# Designing a nanobody against a bacterial transcriptional repressor

The target is a bacterial transcriptional repressor: MNTDKLYKNALKGCRNTKHRQEIIETLKLFEVPATAEDIYAMFKYLKSSISMSTIYRNLEMLTDKGIVIKTIMMDDNKARYELNREVDKHYIICVKCNKIFPIDHCPIDKIDKNLLNSTGFEITGHKFEIYGYCPDCKKQKPE

The starting nanobody, numbered sequentially rather than by an antibody scheme: DVQLVESGGGLVQPGGSLRLSCAASESGFRRTSMAWYRQGPGEQRELVAVITSKGDTTYADSVKGRFTISRDNAKNMVYLLMSNLRPEDTAVYYCNRLTPGPWGQGTQVTVSS

Here is the predicted structure of the unmutated complex.
């Protein structure tokens, strides 16, 4: 809800098309980064005629405006998109099924601060991706 | 395998109500958006309703005002309360993640006089 004001301000002076608003509303429903294919599939389930090219064009524009964050995941090198909610979010990725799960807490809080301080760096950010087998895929392992 | 188990379907008269249930065994259920889908005779599967992990909801236009999606994260349950049912709501109803994994068997809803 708080993000609606941010998106309206970022789009100030731009024509806000029906498709652009629909893409923003759809992204609000994904709680993990989604590929353009995931977004397209959801529109097909909603009986929308939106084209894949329209989705990419709007995702590019929303990324340029800072409304959407584009991330390339190392597991499959696909671009994934999420709304910029101005909060730090982290994910764990299943290497077998590619499901993405959110992590409740920022992992940097668990890192030994003495280790970080010993570098002498002023820390301005981090990037955190964790990989493994999700519970479903873990059960299917032969061991 | 992990399964999504749909239940609560049945035969109902037009104007009637049903409550569908979805039991999820996956421990990650609480952190993801969940949805109800349906597939009518000879039709493609369509999205009916979505609920986020925080409880925000969205509905297909065809069911808005008549259906209510809800969830109980402590029990790993998702529900669909269907009111004022119409023959056009006749379908097999499925629950899944918003980015769907494997489909369950679904639960049949038939609206007929």
């Amino acid at each position: 809800m708080n993000t609606d004001k941010l998106y309206k301000n970022a789009l100030k002076g731009c024509r806000n098309t029906k498709h652009r608003q629909e893409i923003i509303e759809t992204l609000k429903l994904f709680e993990v980064p989604a590929t353009a294919e995931d977004i397209y599939a959801m529109f097909k389930y909603l009986k929308s005629s939106i084209s894949m090219s329209t989705i990419y064009r709007n995702l590019e524009m929303l990324t340029d405006k800072g409304i959407v964050i584009k991330t390339i995941m190392m597991d499959d090198n696909k671009a994934r998109y999420e709304l910029n909610r101005e909060v730090d979010k982290h994910y764990i990725i299943c290497v077998k099924c590619n499901k993405i799960f959110p992590i409740d807490h920022c992992p940097i809080d668990k890192i030994d601060k003495n280790l970080l301080n010993s570098t002498g760096f002023e820390i301005t950010g981090h990037k955190f991706e964790i990989y493994g087998y999700c519970p479903d895929c873990k059960k299917q392992k032969p061991e | 395998d992990v399964q999504l188990v749909e239940s609560g379907g049945g035969l109902v008269q037009p104007g009637g109500s049903l409550r569908l249930s979805c039991a999820a065994s996956e421990s990650g259920f609480r952190r993801t958006s969940m949805a109800w889908y349906r597939q009518g005779p000879g039709e493609q599967r369509e999205l009916v309703a979505v609920i986020t992990s925080k409880g925000d909801t969205t509905y297909a236009d065809s069911v808005k005002g008549r259906f209510t999606i809800s969830r109980d994260n402590a029990k790993n349950m998702v529900y669909l309360l269907m009111s004022n049912l119409r023959p056009e709501d006749t379908a097999v109803y499925y629950c899944n993640r918003l980015t769907p994994g494997p489909w369950g068997q679904g639960t049949q809803v038939t609206v007929s006089s």

All structures and binding effects here are computed predictions that only experiments could confirm.

## Charges near target Lys99 and packing around target Leu29

Problem 1. The binder takes tyrosine in place of Glu26 and phenylalanine in place of Arg97. Glu26 forms a salt bridge with target Lys99 but lies near the target's negative Asp136, while Arg97 rests against the like-charged Lys99. What is the predicted effect on binding?

Solution. Neutral, so the starting design remains the parent, the one that receives the next changes. Tyr26 lies against target Phe101, and Phe97 only grazes Lys99. New packing and reduced repulsion may offset the lost salt bridge.

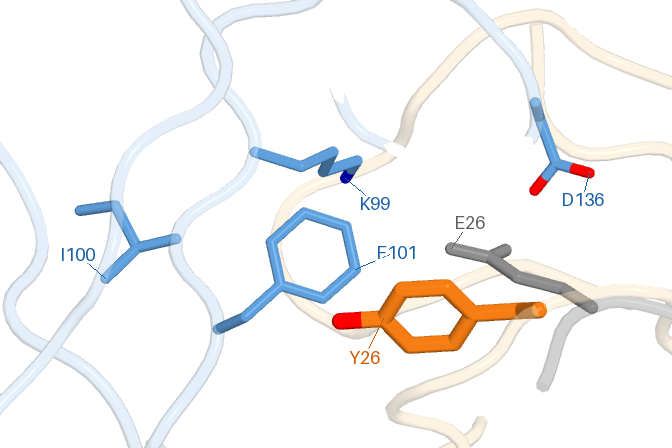
Tyrosine (orange) in place of Glu26 (gray), with target Lys99, Phe101 and Asp136 (blue). Only one of the repeated predictions is pictured each time, with dashes for its possible hydrogen bonds; only those that persist from model to model count as bonds in the text.

Problem 2. This design has histidine in place of Glu26, aspartate in place of Arg97 and isoleucine in place of Pro100. The first two parent residues contact target Lys99, and the proline meets target Tyr45. Which is predicted to bind more strongly, design or parent?

Solution. Neither; they look equivalent, and the parent stays. Asp97 pairs with Lys99, His26 brushes target Asp136, and Ile100 still meets Tyr45. The salt bridge seems simply to have moved.

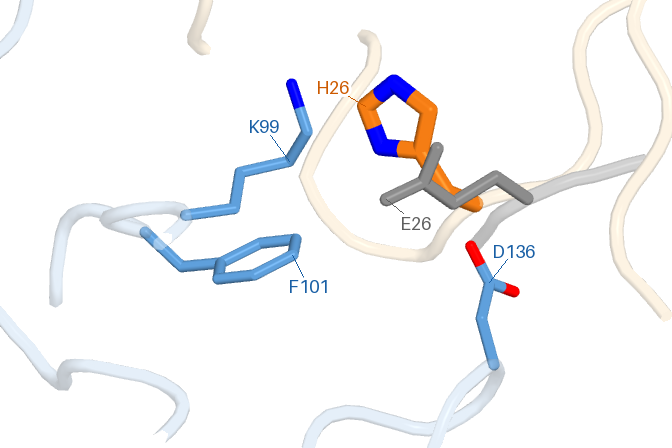
Histidine in place of Glu26, with target Lys99, Phe101 and Asp136.

Problem 3. Consider proline in place of Glu26, phenylalanine in place of Ser33 and tyrosine in place of Leu98. Glu26 pairs with target Lys99, Ser33 hydrogen-bonds to target Leu29 and Glu31, and Leu98 nestles against target Leu29, Phe30 and Met42. Does this cost any binding?

Solution. Yes, predicted binding falls sharply, and the changes are dropped. No reliable pose emerges. The larger rings may crowd the interface, or proline may distort the loop.

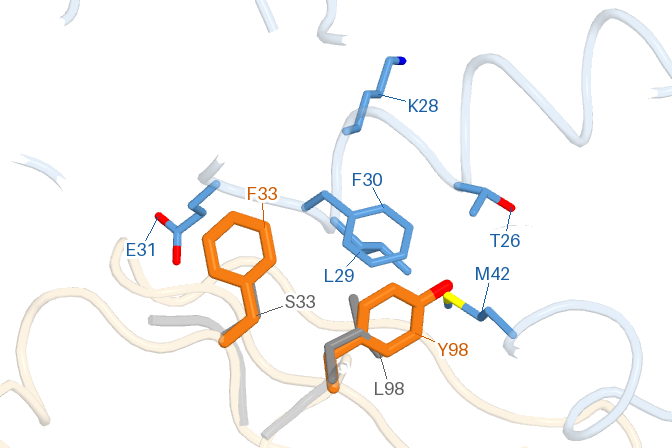
Phenylalanine in place of Ser33 and tyrosine in place of Leu98, overlaid on the parent's pose, with target Leu29, Phe30, Glu31 and Met42.

Problem 4. The binder takes aspartate in place of Glu26, proline in place of Val50 and threonine in place of Ser53. The originals contact target Lys99, Leu29 and Glu31, respectively. What is the expected effect on binding?

Solution. Neutral, and the parent stands. Asp26 loses the salt bridge, Pro50 still meets Leu29, and Thr53 keeps the hydrogen bonds to Glu31 while adding packing. Threonine's hydroxyl probably does the job of serine's.

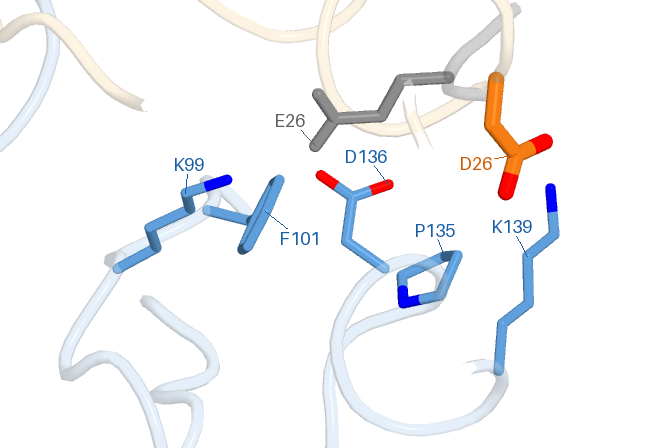
Aspartate in place of Glu26, with target Lys99 and Asp136.

Problem 5. The only change is arginine in place of Leu98, which touches target Leu29, Phe30 and Met42. Does the design or the parent bind more strongly?

Solution. The parent, by a wide predicted margin, so leucine stays. The design cannot be placed with confidence, probably because a long, charged side chain suits this hydrophobic patch poorly.

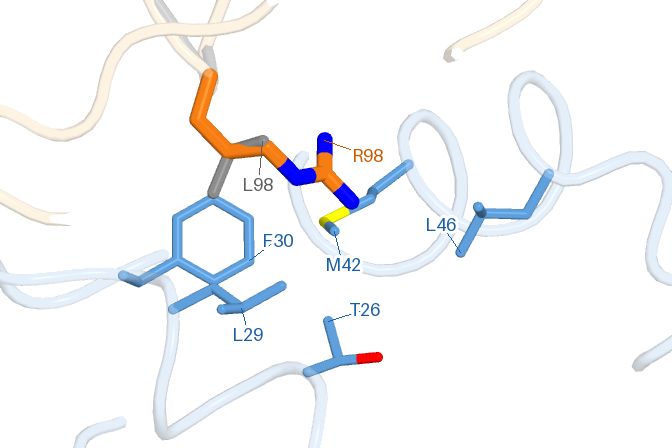
Arginine in place of Leu98, overlaid on the parent's pose, with target Leu29, Phe30 and Met42.

## CDR1, target Phe101 and the surrounding interface

Problem 6. This design has leucine in place of Gly28, lysine in place of Arg31 and isoleucine in place of Thr32. Arg31 rests on target Pro102, while Gly28 and Thr32 scarcely reach target Phe101 and Glu31, respectively. Is any binding lost?

Solution. No, predicted binding improves, and this becomes the parent. Leu28 covers target Phe101 and Pro135, Ile32 joins it on Phe101, Lys31 pairs with target Asp104, and binder Ser27 hydrogen-bonds to target Asp136. Burying the aromatic ring plausibly outweighs contacts lost by binder Ser33 and Val50, though no single change can be credited.

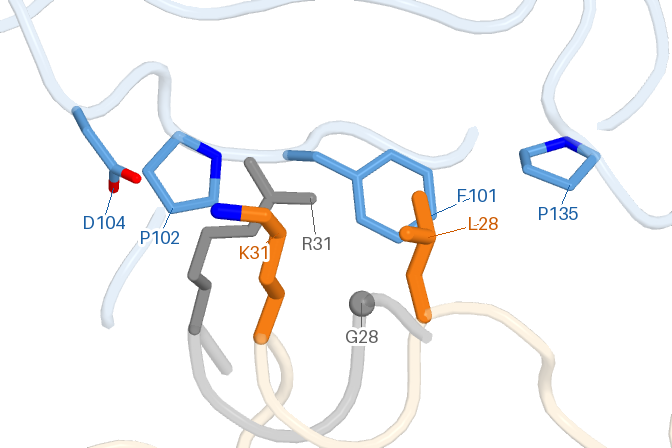
Lysine in place of Arg31 and leucine in place of Gly28, with target Phe101, Asp104 and Pro135.

Problem 7. Consider glycine in place of Ser27 and asparagine in place of Leu28. Both parent residues touch target Pro135; Ser27 also hydrogen-bonds to target Asp136 and Lys139, and Leu28 covers target Phe101. What is the predicted effect?

Solution. Negative, so neither is kept. Gly27 makes no lasting contact, Asn28 retains only Phe101, and binder Ile32 leaves that ring. A more flexible, less hydrophobic loop probably sits less well here.

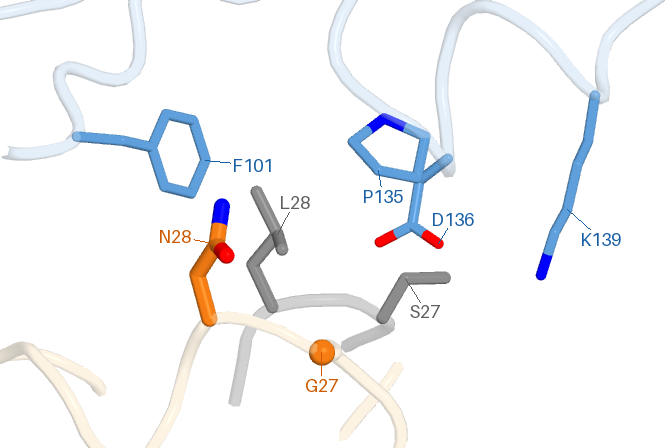
Glycine in place of Ser27 and asparagine in place of Leu28, with target Phe101, Pro135, Asp136 and Lys139.

Problem 8. The binder takes lysine in place of Thr58 and isoleucine in place of Thr99. These threonines touch target Leu29 and Asp38, respectively. How does the design rank against the parent?

Solution. Their predicted binding is similar, and the parent stays. Both contacts persist, and Ile99 adds target Phe30 and Ala34. Binder Ser27 loses contacts as Ser33 regains hydrogen bonds, so gains and losses may cancel.

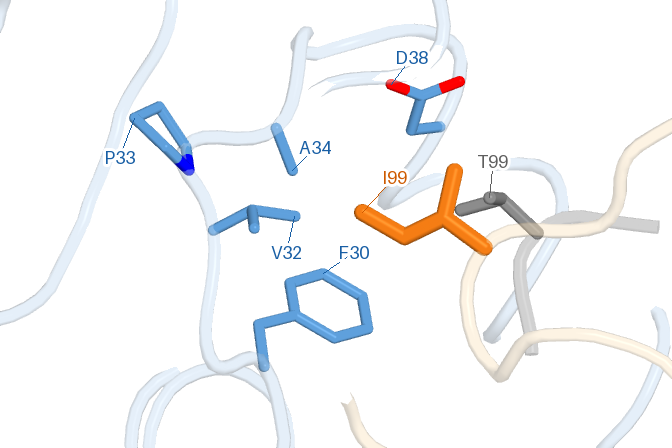
Isoleucine in place of Thr99, with target Phe30, Ala34 and Asp38.

Problem 9. This design has aspartate in place of Glu26, phenylalanine in place of Leu28 and lysine in place of Arg97. Glu26 and Arg97 contact target Lys99, and Leu28 spans target Phe101 and Pro135. Is there a cost?

Solution. Yes, modelled binding weakens, and the parent is retained. Asp26 keeps the salt bridge, but Lys97 has no stable partner, Phe28 holds only Phe101, and binder Ser27 loses contacts. The ring may fit less well than leucine, although the other changes could contribute.

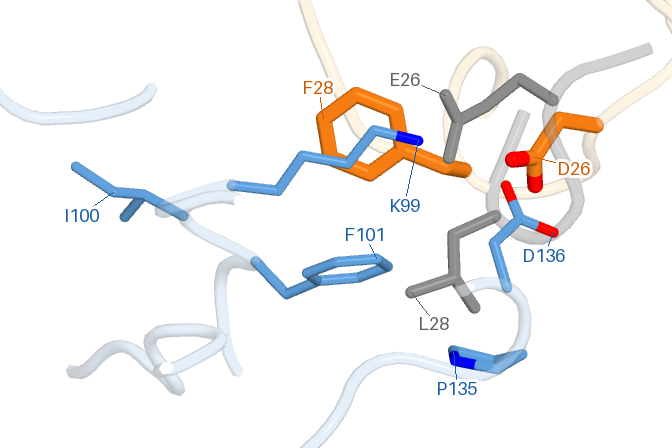
Aspartate in place of Glu26 and phenylalanine in place of Leu28, with target Lys99, Phe101 and Pro135.

## Around target Leu29 and Glu31

Problem 10. Consider tyrosine in place of Ser33 and isoleucine in place of Thr52. Ser33 hydrogen-bonds to target Glu31, and Thr52 leans on it. What is the computed effect on binding?

Solution. Strongly negative, so both are discarded. There is no trustworthy pose to inspect. As in design 3, a ring at binder position 33 may be too large, but neither design isolates it.

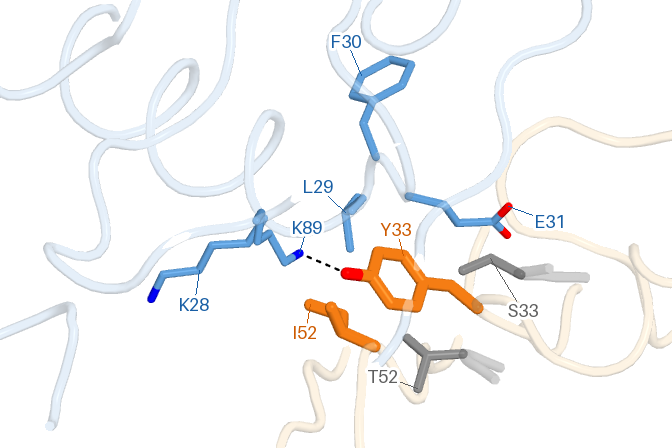
Tyrosine in place of Ser33 and isoleucine in place of Thr52, with target Leu29, Phe30 and Glu31.

Problem 11. Now lysine in place of Thr58, which touches target Leu29, comes alone. Which binds more strongly, design or parent?

Solution. Neither, by prediction, so threonine stays. Lys58 reaches target Leu29 and Leu46, while CDR1 contacts shift and binder Gln3 engages target Asp136. Lysine's hydrocarbon stem apparently substitutes adequately.

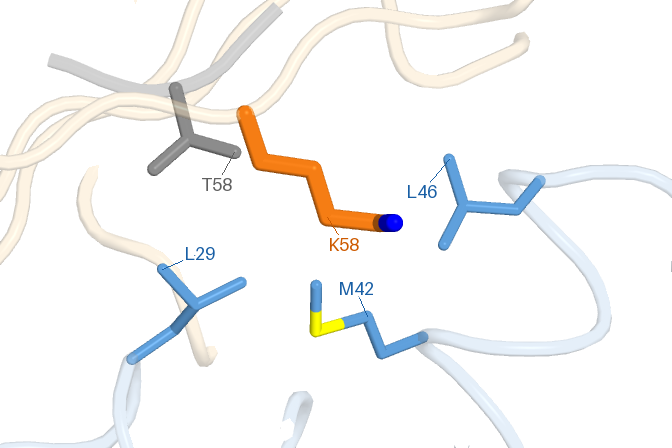
Lysine in place of Thr58, with target Leu29, Met42 and Leu46.

Problem 12. The binder takes lysine in place of Ser53, whose backbone and side chain hydrogen-bond to target Glu31. Does binding suffer?

Solution. Yes, the predicted loss is large, and serine stays. No dependable pose is found. Although lysine is opposite in charge to Glu31, the site seems to need a small hydroxyl side chain.

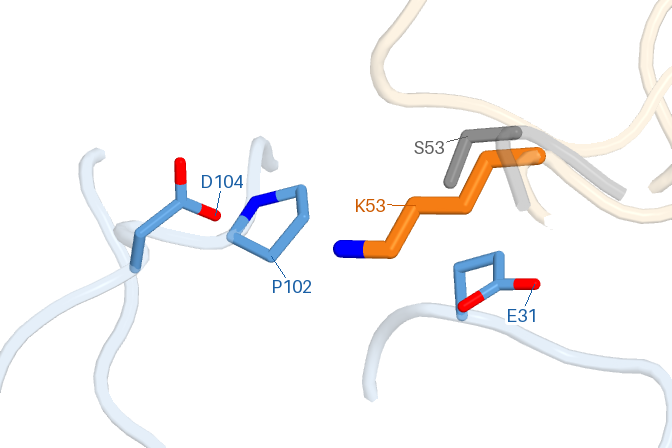
Lysine in place of Ser53, with target Glu31, Pro102 and Asp104.

Problem 13. This design has phenylalanine in place of Thr52, which leans on target Glu31. What is the predicted effect?

Solution. Positive, making this the new parent. Phe52 lies across target Leu29 and Glu31, while binder Thr58 loses touch with Leu29. The broad ring probably covers nonpolar surface beyond threonine's reach.

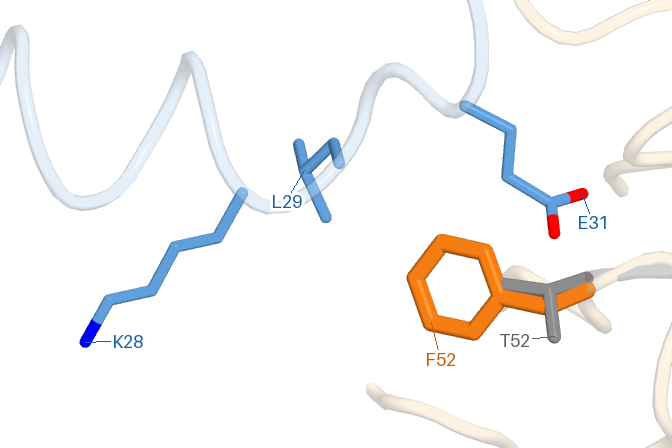
Phenylalanine in place of Thr52, with target Lys28, Leu29 and Glu31.

## The loops facing target Phe101, Glu31 and Asp38

Problem 14. Consider valine in place of Leu28, which spans target Phe101 and Pro135. How does this design rank against the parent?

Solution. The parent is predicted to bind far more strongly and is kept. Val28 touches the same pair, but binder Ser27, Leu98 and Thr99 each lose a contact. The shorter side chain may shift the whole binder, though the contacts do not fully explain so large a drop.

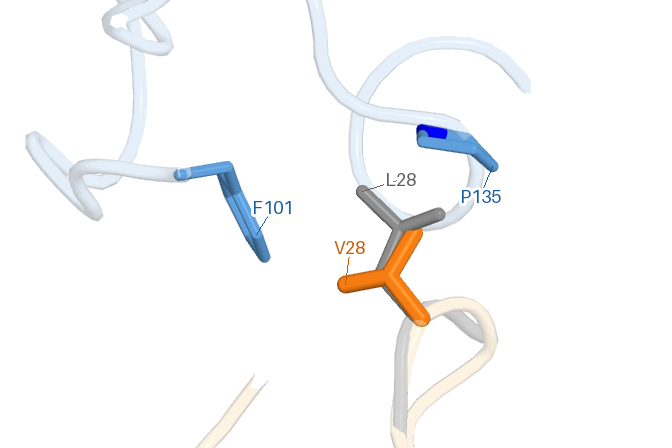
Valine in place of Leu28, with target Phe101 and Pro135.

Problem 15. The binder takes threonine in place of Ser33, phenylalanine in place of Val50 and valine in place of Thr99. Ser33 hydrogen-bonds to target Glu31, Val50 grazes target Leu29, and Thr99 meets target Asp38. Does this cost anything?

Solution. Yes, much predicted binding is lost, and the parent stands. Thr33 keeps the hydrogen bond, Phe50 presses on Leu29, and Val99 touches target Phe30 and Asp38. These contacts leave the loss unexplained.

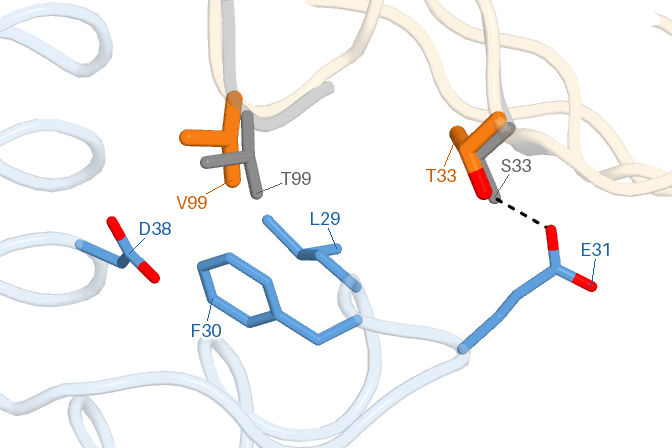
Valine in place of Thr99 and threonine in place of Ser33, with target Phe30, Glu31 and Asp38.

Problem 16. This design has tyrosine in place of Ser53, a hydrogen-bond partner of target Glu31. What is the expected effect on binding?

Solution. Negative, so serine remains. Tyr53 rests against target Glu31 and Pro102 without the hydrogen bonds, and binder Leu98 slips off target Phe30. Tyrosine's hydroxyl probably sits too far out to replace serine's.

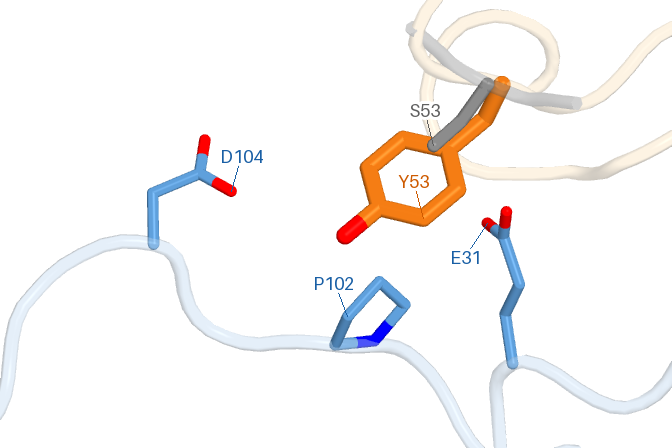
Tyrosine in place of Ser53, with target Glu31, Pro102 and Asp104.

Problem 17. Consider glycine in place of Ser27, tyrosine in place of Phe52 and glutamine in place of Thr99. Ser27 engages target Pro135, Asp136 and Lys139, Phe52 covers target Leu29 and Glu31, and Thr99 meets target Asp38. Is the design or the parent stronger?

Solution. The parent is predicted to be much stronger and stays. The design's pose is too uncertain to assign blame, although glycine at position 27 also features in the weaker design 7.

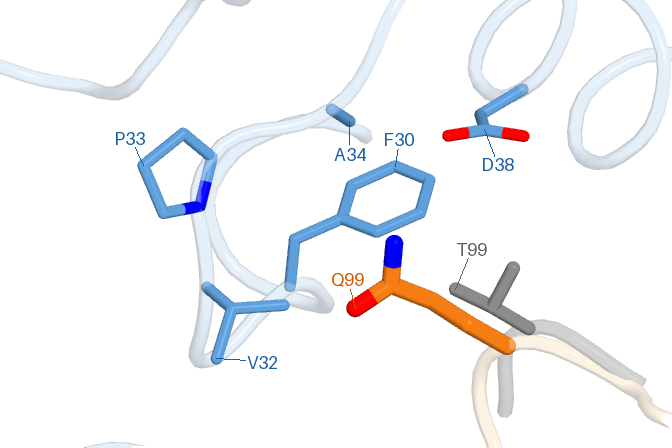
Glutamine in place of Thr99, with target Phe30, Ala34 and Asp38.

Problem 18. The binder takes leucine in place of Lys31 and threonine in place of Ser33. Lys31 forms a salt bridge with target Asp104, and Ser33 hydrogen-bonds to target Glu31. Is there a cost in binding?

Solution. No, predicted binding improves, and both changes are kept. Leu31 settles on target Phe101, and Thr33 preserves the hydrogen bond. Further burial of the ring may be worth more than the salt bridge, though neither change is tested alone.

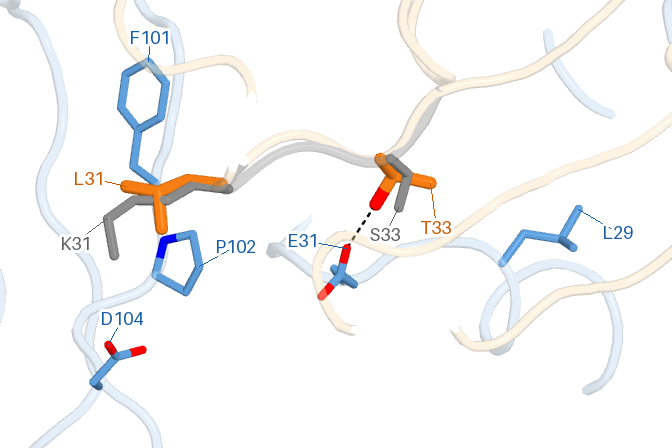
Leucine in place of Lys31 and threonine in place of Ser33, with target Glu31, Phe101 and Asp104.

## The whole interface

Design 18 is the best overall, with a confidently modelled interface and far stronger predicted binding than the start. It carries Leu28, Leu31, Ile32, Thr33 and Phe52.

Its sequence: DVQLVESGGGLVQPGGSLRLSCAASESLFRLITMAWYRQGPGEQRELVAVIFSKGDTTYADSVKGRFTISRDNAKNMVYLLMSNLRPEDTAVYYCNRLTPGPWGQGTQVTVSS

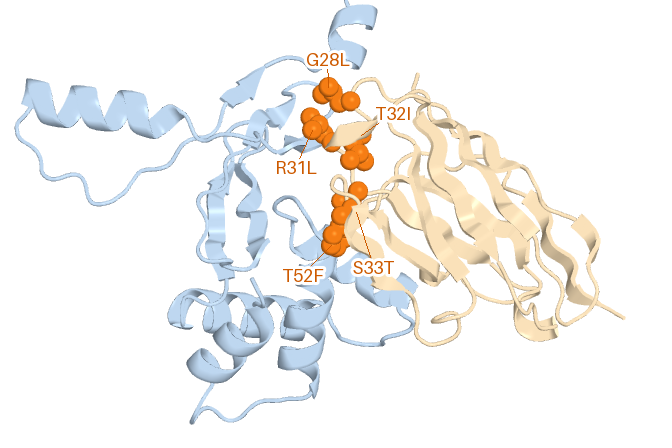
The final complex, with the target pale blue, the binder pale orange and side chains that differ from the start as orange spheres.

The predictions favor aliphatic side chains at binder positions 28, 31 and 32 around target Phe101, with leucine much preferred to valine at 28. They also favor binder Phe52 over target Leu29 and Glu31, and binder Leu98 against target Leu29, Phe30 and Met42. Serine or threonine at binder positions 33 and 53 supplies hydrogen bonds to target Glu31. The best design also keeps Ser27 beside target Asp136 and Lys139, along with framework contacts to target Tyr45, Leu46 and Lys47, whose importance goes untested.

Rearranging charges near target Lys99 brings no predicted gain. The predictions argue against arginine at binder position 98 and lysine or tyrosine at 53. Less certainly, because these come only with other changes, they also disfavor aromatic rings at 33 and glycine at 27.